# Fitting a minibinder to steroid Delta-isomerase

The target is a steroid Delta-isomerase from Gammaproteobacteria, a type of enzyme that shifts a double bond within a steroid. The binding site spans helices, strands and loops, and mixes aromatic and other hydrophobic side chains with acidic groups and accessible backbone.

Target sequence: MISAQQIQATMARYVELVDAGDIDGILALYASNATVEDPVGQAPLQGIDAIARFYREGLGAMKVSATQTGPVRATLNGCGAMPFRVDMEWGGQPCSLHVIDVMEFDADGKIRSMKAFWSEVNVTARGAA

Starting binder, 90 residues: SEGMSPPDREGYRWMVYQMSVILIAKVLQNPDIQRMVRDGAPLDEIRAAARAELERLFRNNGYIKWDDYMNGVLEASTDRVMEVIREELQ

Computed backbone of the complex, before any changes:
């Protein structure tokens, strides 16, 4: 079973990979049978092929940066929750999206489930500052 | 949506959905829209302004290809903006 420390390291690495736009690196963190809900409330993406298309069509198409904004909360039963911020210029004006990712890990330390908690109320204007 | 294969369309639709949520928030925070709401402008005028700004923001993205699918996204996004505005006027 993946340790709480390994969960912390993996989720921090995930944010670094999002910031880098490293799609292959992100996909390597996932189990082949994983699910993604991003945002929660949408039908889950099921399996690595669907997840790959999601990241390639999103992060592969558009430049963002990502910053972990607080510590990873990790449990003894293989779960982690992490706050982070995505900075983007979609539609020509800078803005930020404040997200909490919740991940469940399998025995091999791969992400089996990723749930991203956010909606329009989690978007803030970045302005020119 | 027509002309894309199911796998390509699924990823594109997810990206468009996420973009729509972000752009809805930007329109709700738009100072001209906020002023219209504060000043009690007619809801149909607010809707027209919100729709125009959403369309401008969507089109100001080189990744979006405008077609009938995007026409539907625009209407649904505008409806969501108006839903939020109506809730705030309660």

Nothing here is measured: all structures and outcomes are predictions.

The binder's first helix supplies most of the interface, running from target Arg53 past Phe54, Trp118 and Trp90 to Val123. Its third helix and the following loop meet target Gly91 and Ala61. Each design below makes substitutions in the working design, the best binder so far, and is ranked against it.

## The first helix and its neighbors

The first design is Gln18→Tyr + Lys26→Ser + Asn60→Lys. All three original residues make hydrogen bonds: Gln18 to the side chain and backbone of target Asp38, Lys26 to the target backbone at Trp90 and Gln93, and Asn60 to that at Gly91. It ranks far lower, with no reliable bound pose. Disrupting several polar anchors at once may be the cause.

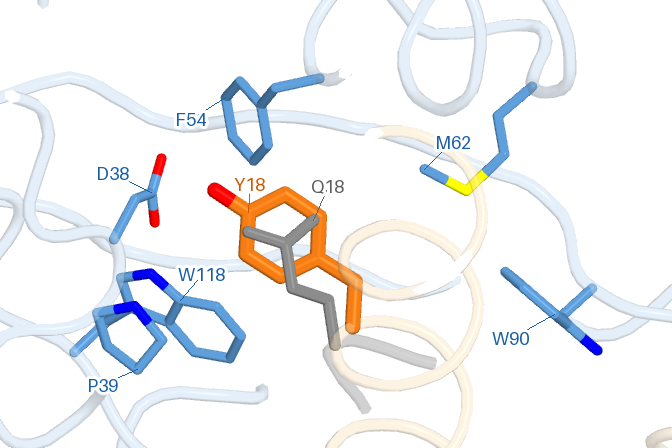
Gln18→Tyr near target Asp38, Phe54 and Trp118, with the old side chain gray, the new one orange and target residues blue. Each close-up shows one of several predicted models, with close polar atoms joined by dashes; the description keeps to bonds found in a majority of the models.

Lys26→Glu + Leu57→Asn reverses the charge of that lysine and replaces a leucine resting on target Gly91. The pair ranks lower, and its placement is uncertain. Glutamate cannot donate hydrogen bonds as lysine does, which may contribute.

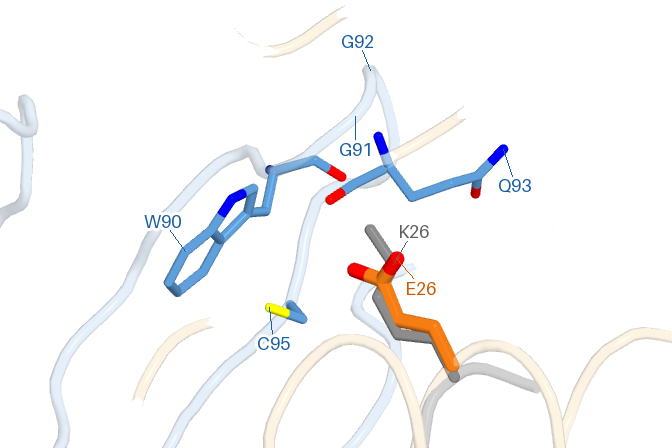
Lys26→Glu beside target Trp90, Gln93 and Cys95.

In Met15→Lys + Ile22→Phe, the methionine only grazes target Glu57, Gly58 and Met62, while the isoleucine sits against target Met88, Trp90 and Val123. The result ranks lower. Without a dependable pose, the effects of added charge and added bulk remain unclear.

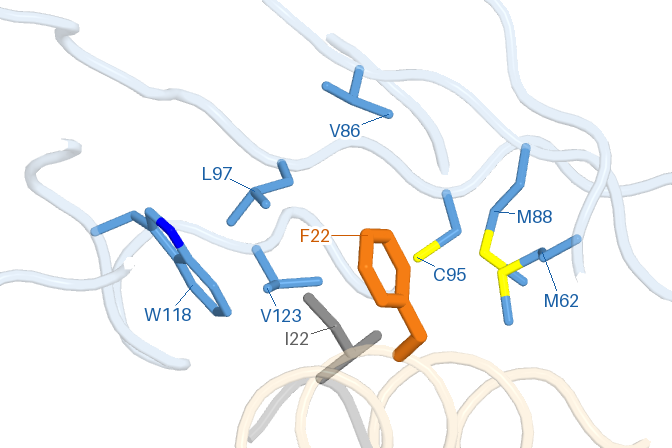
Ile22→Phe among target Met88, Leu97, Trp118 and Val123.

Val21→Ala + Tyr63→Ile changes a valine lying across target Trp118, Ser119 and Glu120, and a tyrosine touching target Ala61. This design ranks much lower and has no convincing pose. Both side chains shrink, so lost packing is a plausible reason.

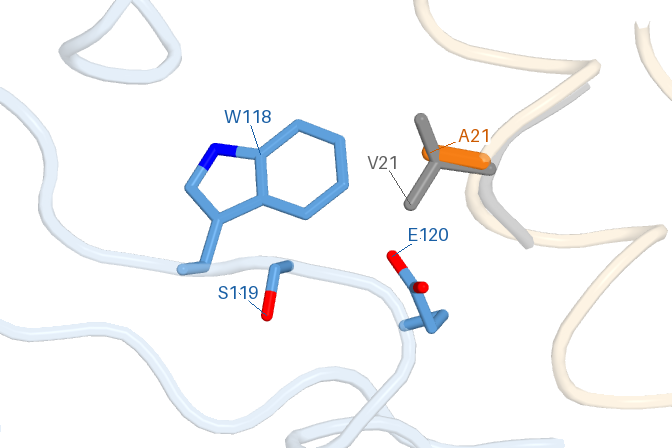
Val21→Ala, overlaid on the earlier pose, with target Trp118, Ser119 and Glu120.

Leu23→Ile + Leu57→Pro replaces leucines that touch target Trp90 and Gly91, respectively. It ranks lower, leaving the binding geometry unresolved. Proline lacks the backbone NH that a helix uses and may distort the third helix.

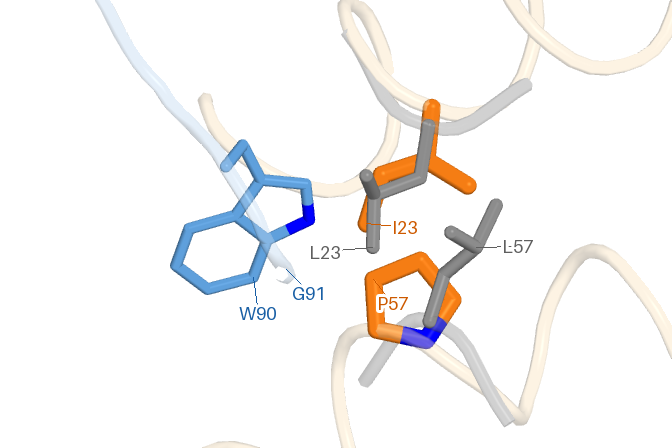
Leu57→Pro and Leu23→Ile near target Trp90 and Gly91.

Trp14→Ala removes a large ring that contacts target Asp38, Gln42, Leu45 and Phe54. It ranks far higher and becomes the working design. Ala14 still touches target Leu45 and Phe54. Binder Pro7 now reaches target Asp49 and Ala50, and binder Met15 meets target Glu57, although binder Gln18 loses its bond to the target backbone. Tryptophan probably crowds this spot, and a methyl group lets the helix settle. A side chain can touch many residues and still fit poorly.

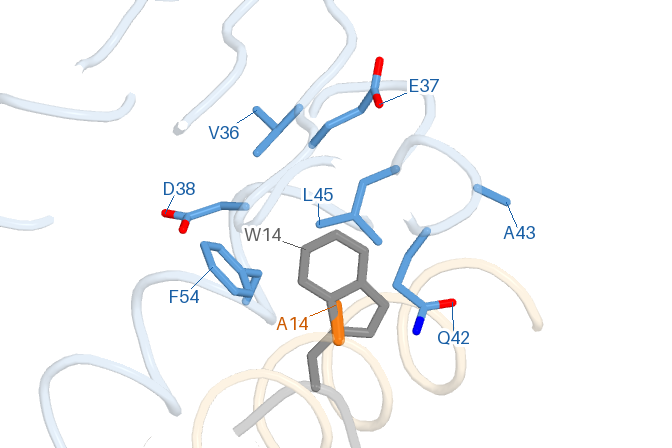
Trp14→Ala facing target Asp38, Gln42, Leu45 and Phe54.

## The hydrophobic center and its flanks

Next is Tyr12→Ile + Ile22→Val + Arg80→Glu. Tyr12 brushes target Arg53, Ile22 now nestles among target Met62, Met88, Trp90 and Trp118, and Arg80 forms a salt bridge with target Glu120. The combination ranks far lower and cannot be placed with confidence. Turning a salt bridge into a pair of like charges may hurt, as may shrinking the central isoleucine.

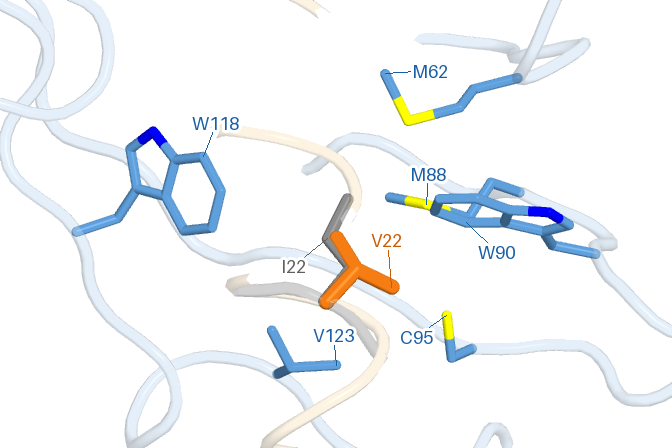
Ile22→Val, overlaid on the earlier pose, with target Met62, Met88, Trp90 and Trp118.

Pro7→Trp + Met15→Asn + Gln29→Leu spans the first helix. Pro7 touches target Asp49 and Ala50, Met15 touches target Glu57, and Gln29 hydrogen-bonds to the backbone of target Val123. The design ranks much lower. Trp7 lies on target Ala50 and Arg53, Asn15 bonds to the backbone of target Phe54, and Leu29 meets target Thr124 and Ala125. Leucine gives up a hydrogen bond, but the contacts do not readily explain so large a drop.

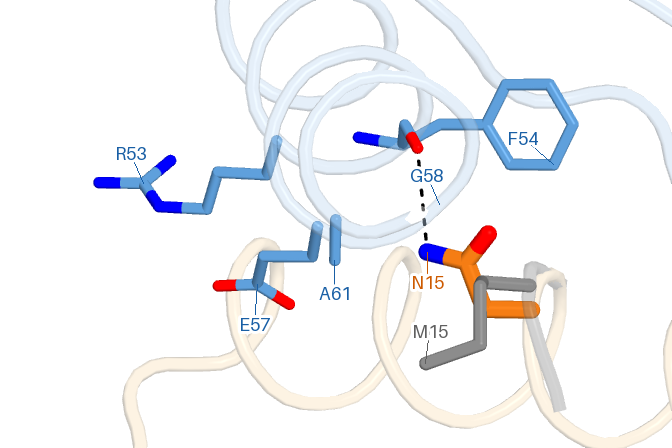
Met15→Asn near target Arg53, Phe54 and Glu57.

Leu23→Ala + Asn61→His trims a leucine on target Trp90 and replaces a loop residue that skims target Ala61 and Trp90. It ranks higher, and both substitutions are carried forward. Ala23 keeps the tryptophan contact, while His61 hydrogen-bonds to the backbone of target Glu57. Binder Met19 gains contact with target Met62, and binder Arg56 bonds to the backbone of target Gly91, though binder Tyr17 loses a bond to target Gln42. A closer fit, the new loop anchor or both could be responsible.

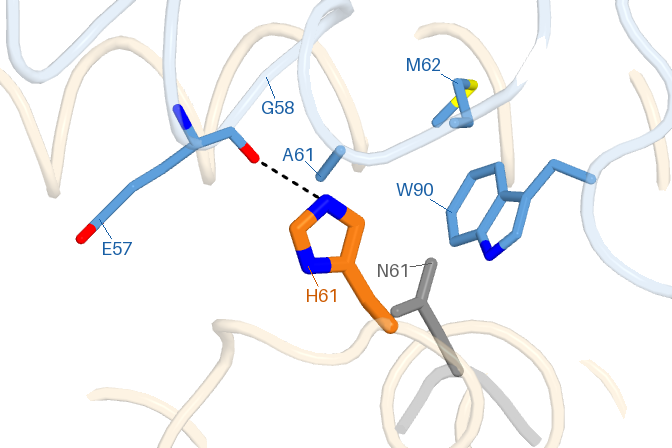
Asn61→His beside target Glu57, Ala61 and Trp90.

With Tyr17→Asn + Ile22→Gly, the binder gives up a ring on target Pro39 and Gln42 and a side chain against target Met88, Trp90 and Trp118. It ranks far lower, with no trustworthy pose. Lost hydrophobic surface and glycine's tendency to loosen helices are both possible causes.

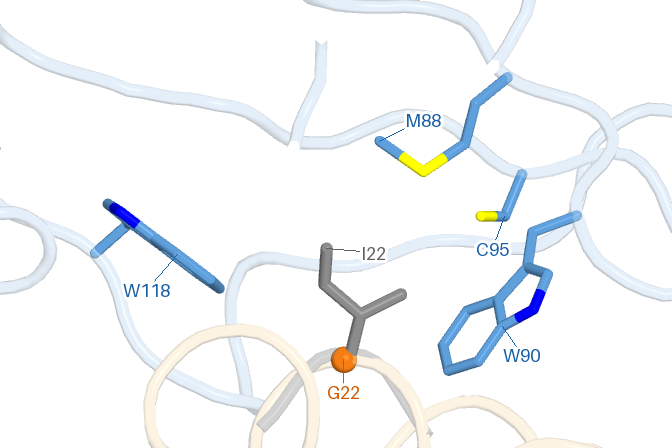
Ile22→Gly, overlaid on the earlier pose, with target Met88, Trp90 and Trp118.

Ala25→Val + Leu57→Phe enlarges two residues, the first touching target Glu120 and Val123 and the second target Trp90. This pair ranks lower. Val25 keeps the same partners, and Phe57 adds target Gly91 and Gln93. However, binder Gln29 loses its hydrogen bonds to the target backbone at Val123 and Ala125, suggesting that extra bulk nudges the end of the helix out of place.

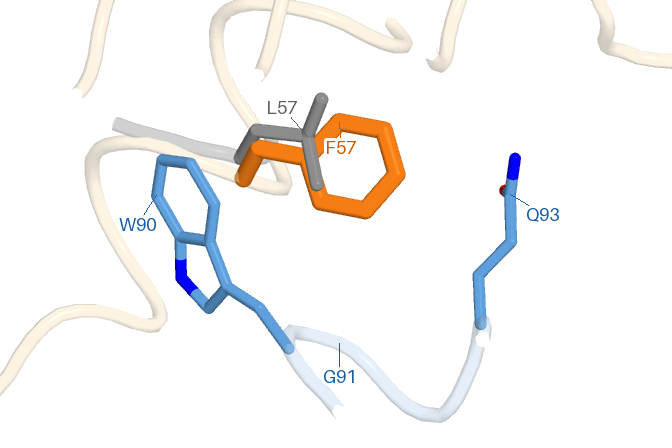
Leu57→Phe against target Trp90, Gly91 and Gln93.

Ile22→Trp alone changes the residue facing target Met88, Trp90 and Trp118. It ranks about the same, so isoleucine stays. Tryptophan keeps those neighbors and also reaches target Val86, Leu97 and Val123. The pocket appears to have spare room, but filling it brings no clear advantage.

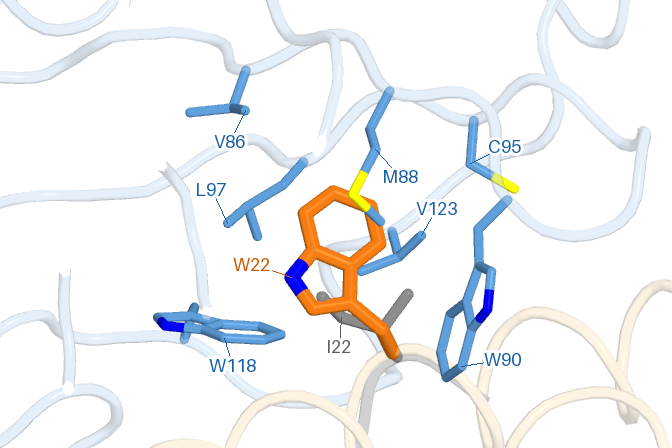
Ile22→Trp among target Val86, Met88, Trp90, Leu97 and Trp118.

## The rim and the binder loop

Glu10→Ala removes a charge in only glancing contact with target Leu45. The ranking is essentially unchanged, and the working design stays as it is. Alanine makes the same marginal contact, and binder Met4 picks up target Arg53. The glutamate seems to contribute little.

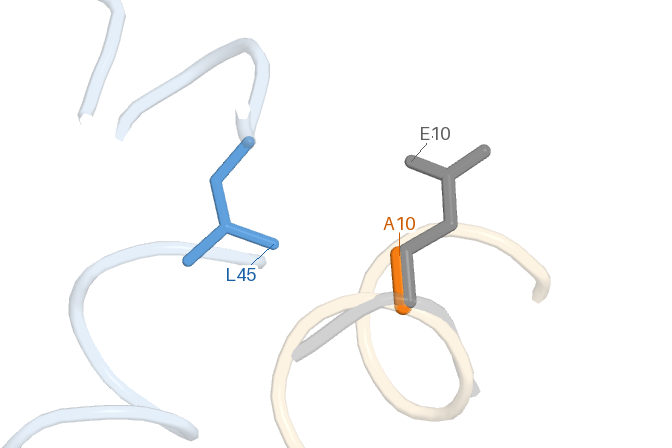
Glu10→Ala next to target Leu45.

Gly11→Leu + Tyr17→Ser + Ile22→Trp alters a glycine lightly touching target Leu45, Ala50, Arg53 and Phe54, the tyrosine on target Pro39 and Gln42, and the central isoleucine. It ranks far lower, and no clear pose emerges. Since binder Trp22 is tolerated alone, suspicion falls on crowding at position 11, loss of the ring at 17, or both.

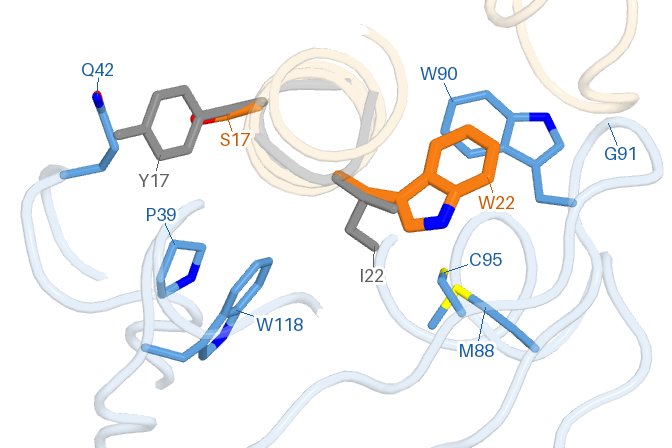
Ile22→Trp and Tyr17→Ser, overlaid on the earlier pose, with target Pro39, Gln42, Trp90 and Trp118.

Asn60→Ser shortens a loop residue that now only grazes target Trp90. It ranks roughly level with the working design and is not kept. Serine hydrogen-bonds to that tryptophan, perhaps gaining little over a bond to water.

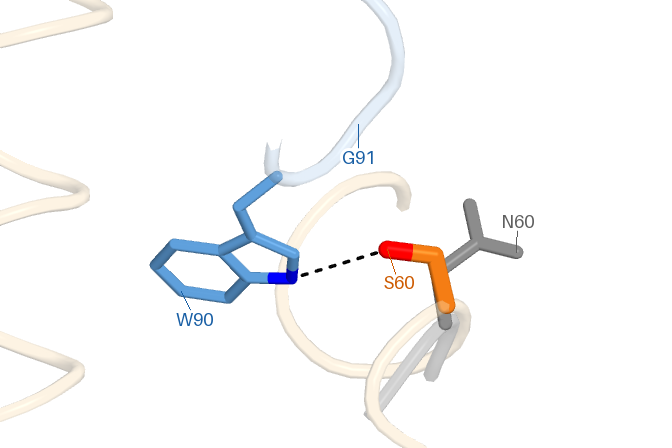
Asn60→Ser beside target Trp90 and Gly91.

Gly62→Pro changes a loop position with no consistent target contact. The rank hardly moves, so glycine remains. Proline brushes target Ala61 and binder Ile22 reaches target Leu97, so the loop appears to accept a more rigid residue.

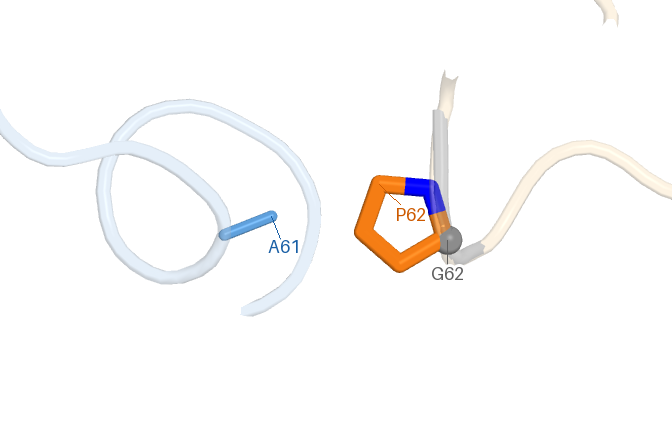
Gly62→Pro near target Ala61.

Glu10→Ala + Lys26→Leu + Gly62→Pro revisits those two peripheral positions, 10 and 62, and replaces a lysine that bonds to the target backbone at Trp90 and Gln93 and lies against target Trp90 and Cys95. The trio ranks higher and becomes the working design. Leu26 contacts target Gln93, Cys95 and Ala125, Pro62 rests on target Ala61, and Ala10 remains marginal. Binder Gln18 also regains its bond to the backbone of target Asp38. Hydrophobic packing by leucine is a likely contributor, since the other substitutions are neutral singly, but it is never tested alone and may depend on them.

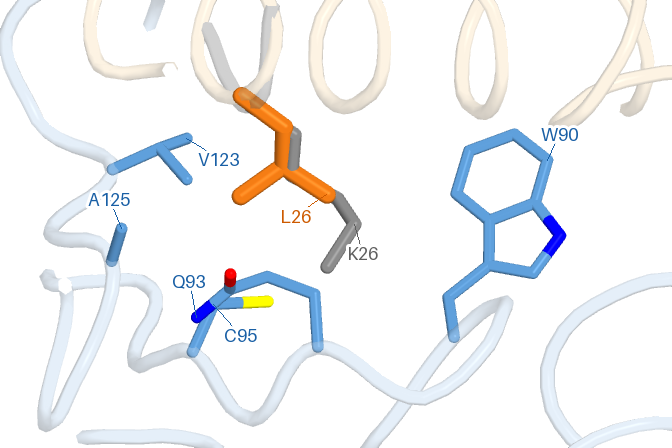
Lys26→Leu among target Trp90, Gln93, Cys95 and Ala125.

## The interface as a whole

The best design overall carries Glu10→Ala + Trp14→Ala + Leu23→Ala + Lys26→Leu + Asn61→His + Gly62→Pro. It ranks far higher than the start, and its interface is predicted with confidence.

Final sequence: SEGMSPPDRAGYRAMVYQMSVIAIALVLQNPDIQRMVRDGAPLDEIRAAARAELERLFRNHPYIKWDDYMNGVLEASTDRVMEVIREELQ

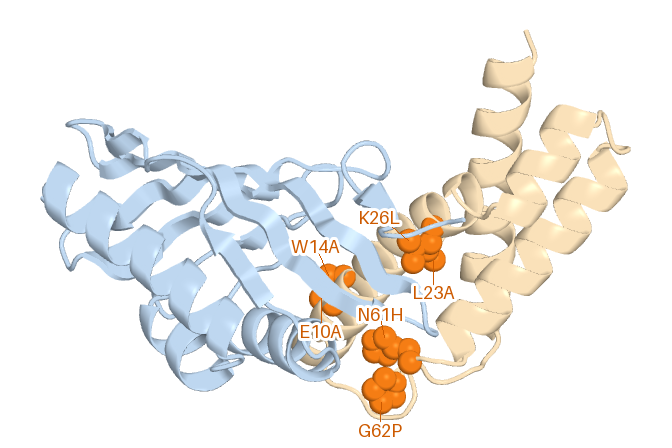
The final complex, with the target pale blue, the binder pale orange and side chains that differ from the start as orange spheres.

The predictions favor a helix with a small side chain at binder position 14, facing target Leu45 and Phe54, and a substantial hydrophobic one at 22, facing target Met88, Trp90 and Trp118. Isoleucine and tryptophan do about equally well there. Evidence from combined substitutions also supports binder Tyr17 and Val21, alanine at 23 and 25, leucine at 26, and histidine at 61 in the loop.

Around that core, the favored design keeps polar anchors: binder Gln18 to target Asp38, binder Gln29 to the target backbone at Val123 and Ala125, and binder Arg80 to target Glu120. Binder positions 10, 60 and 62 tolerate the changes tried. The clearest thing to avoid is tryptophan at 14. Less certainly, because these changes come in groups, the predictions also disfavor added bulk at 11 or 25, smaller side chains at 17, 21 or 22, proline at 57, and negative charge at 26 or 80.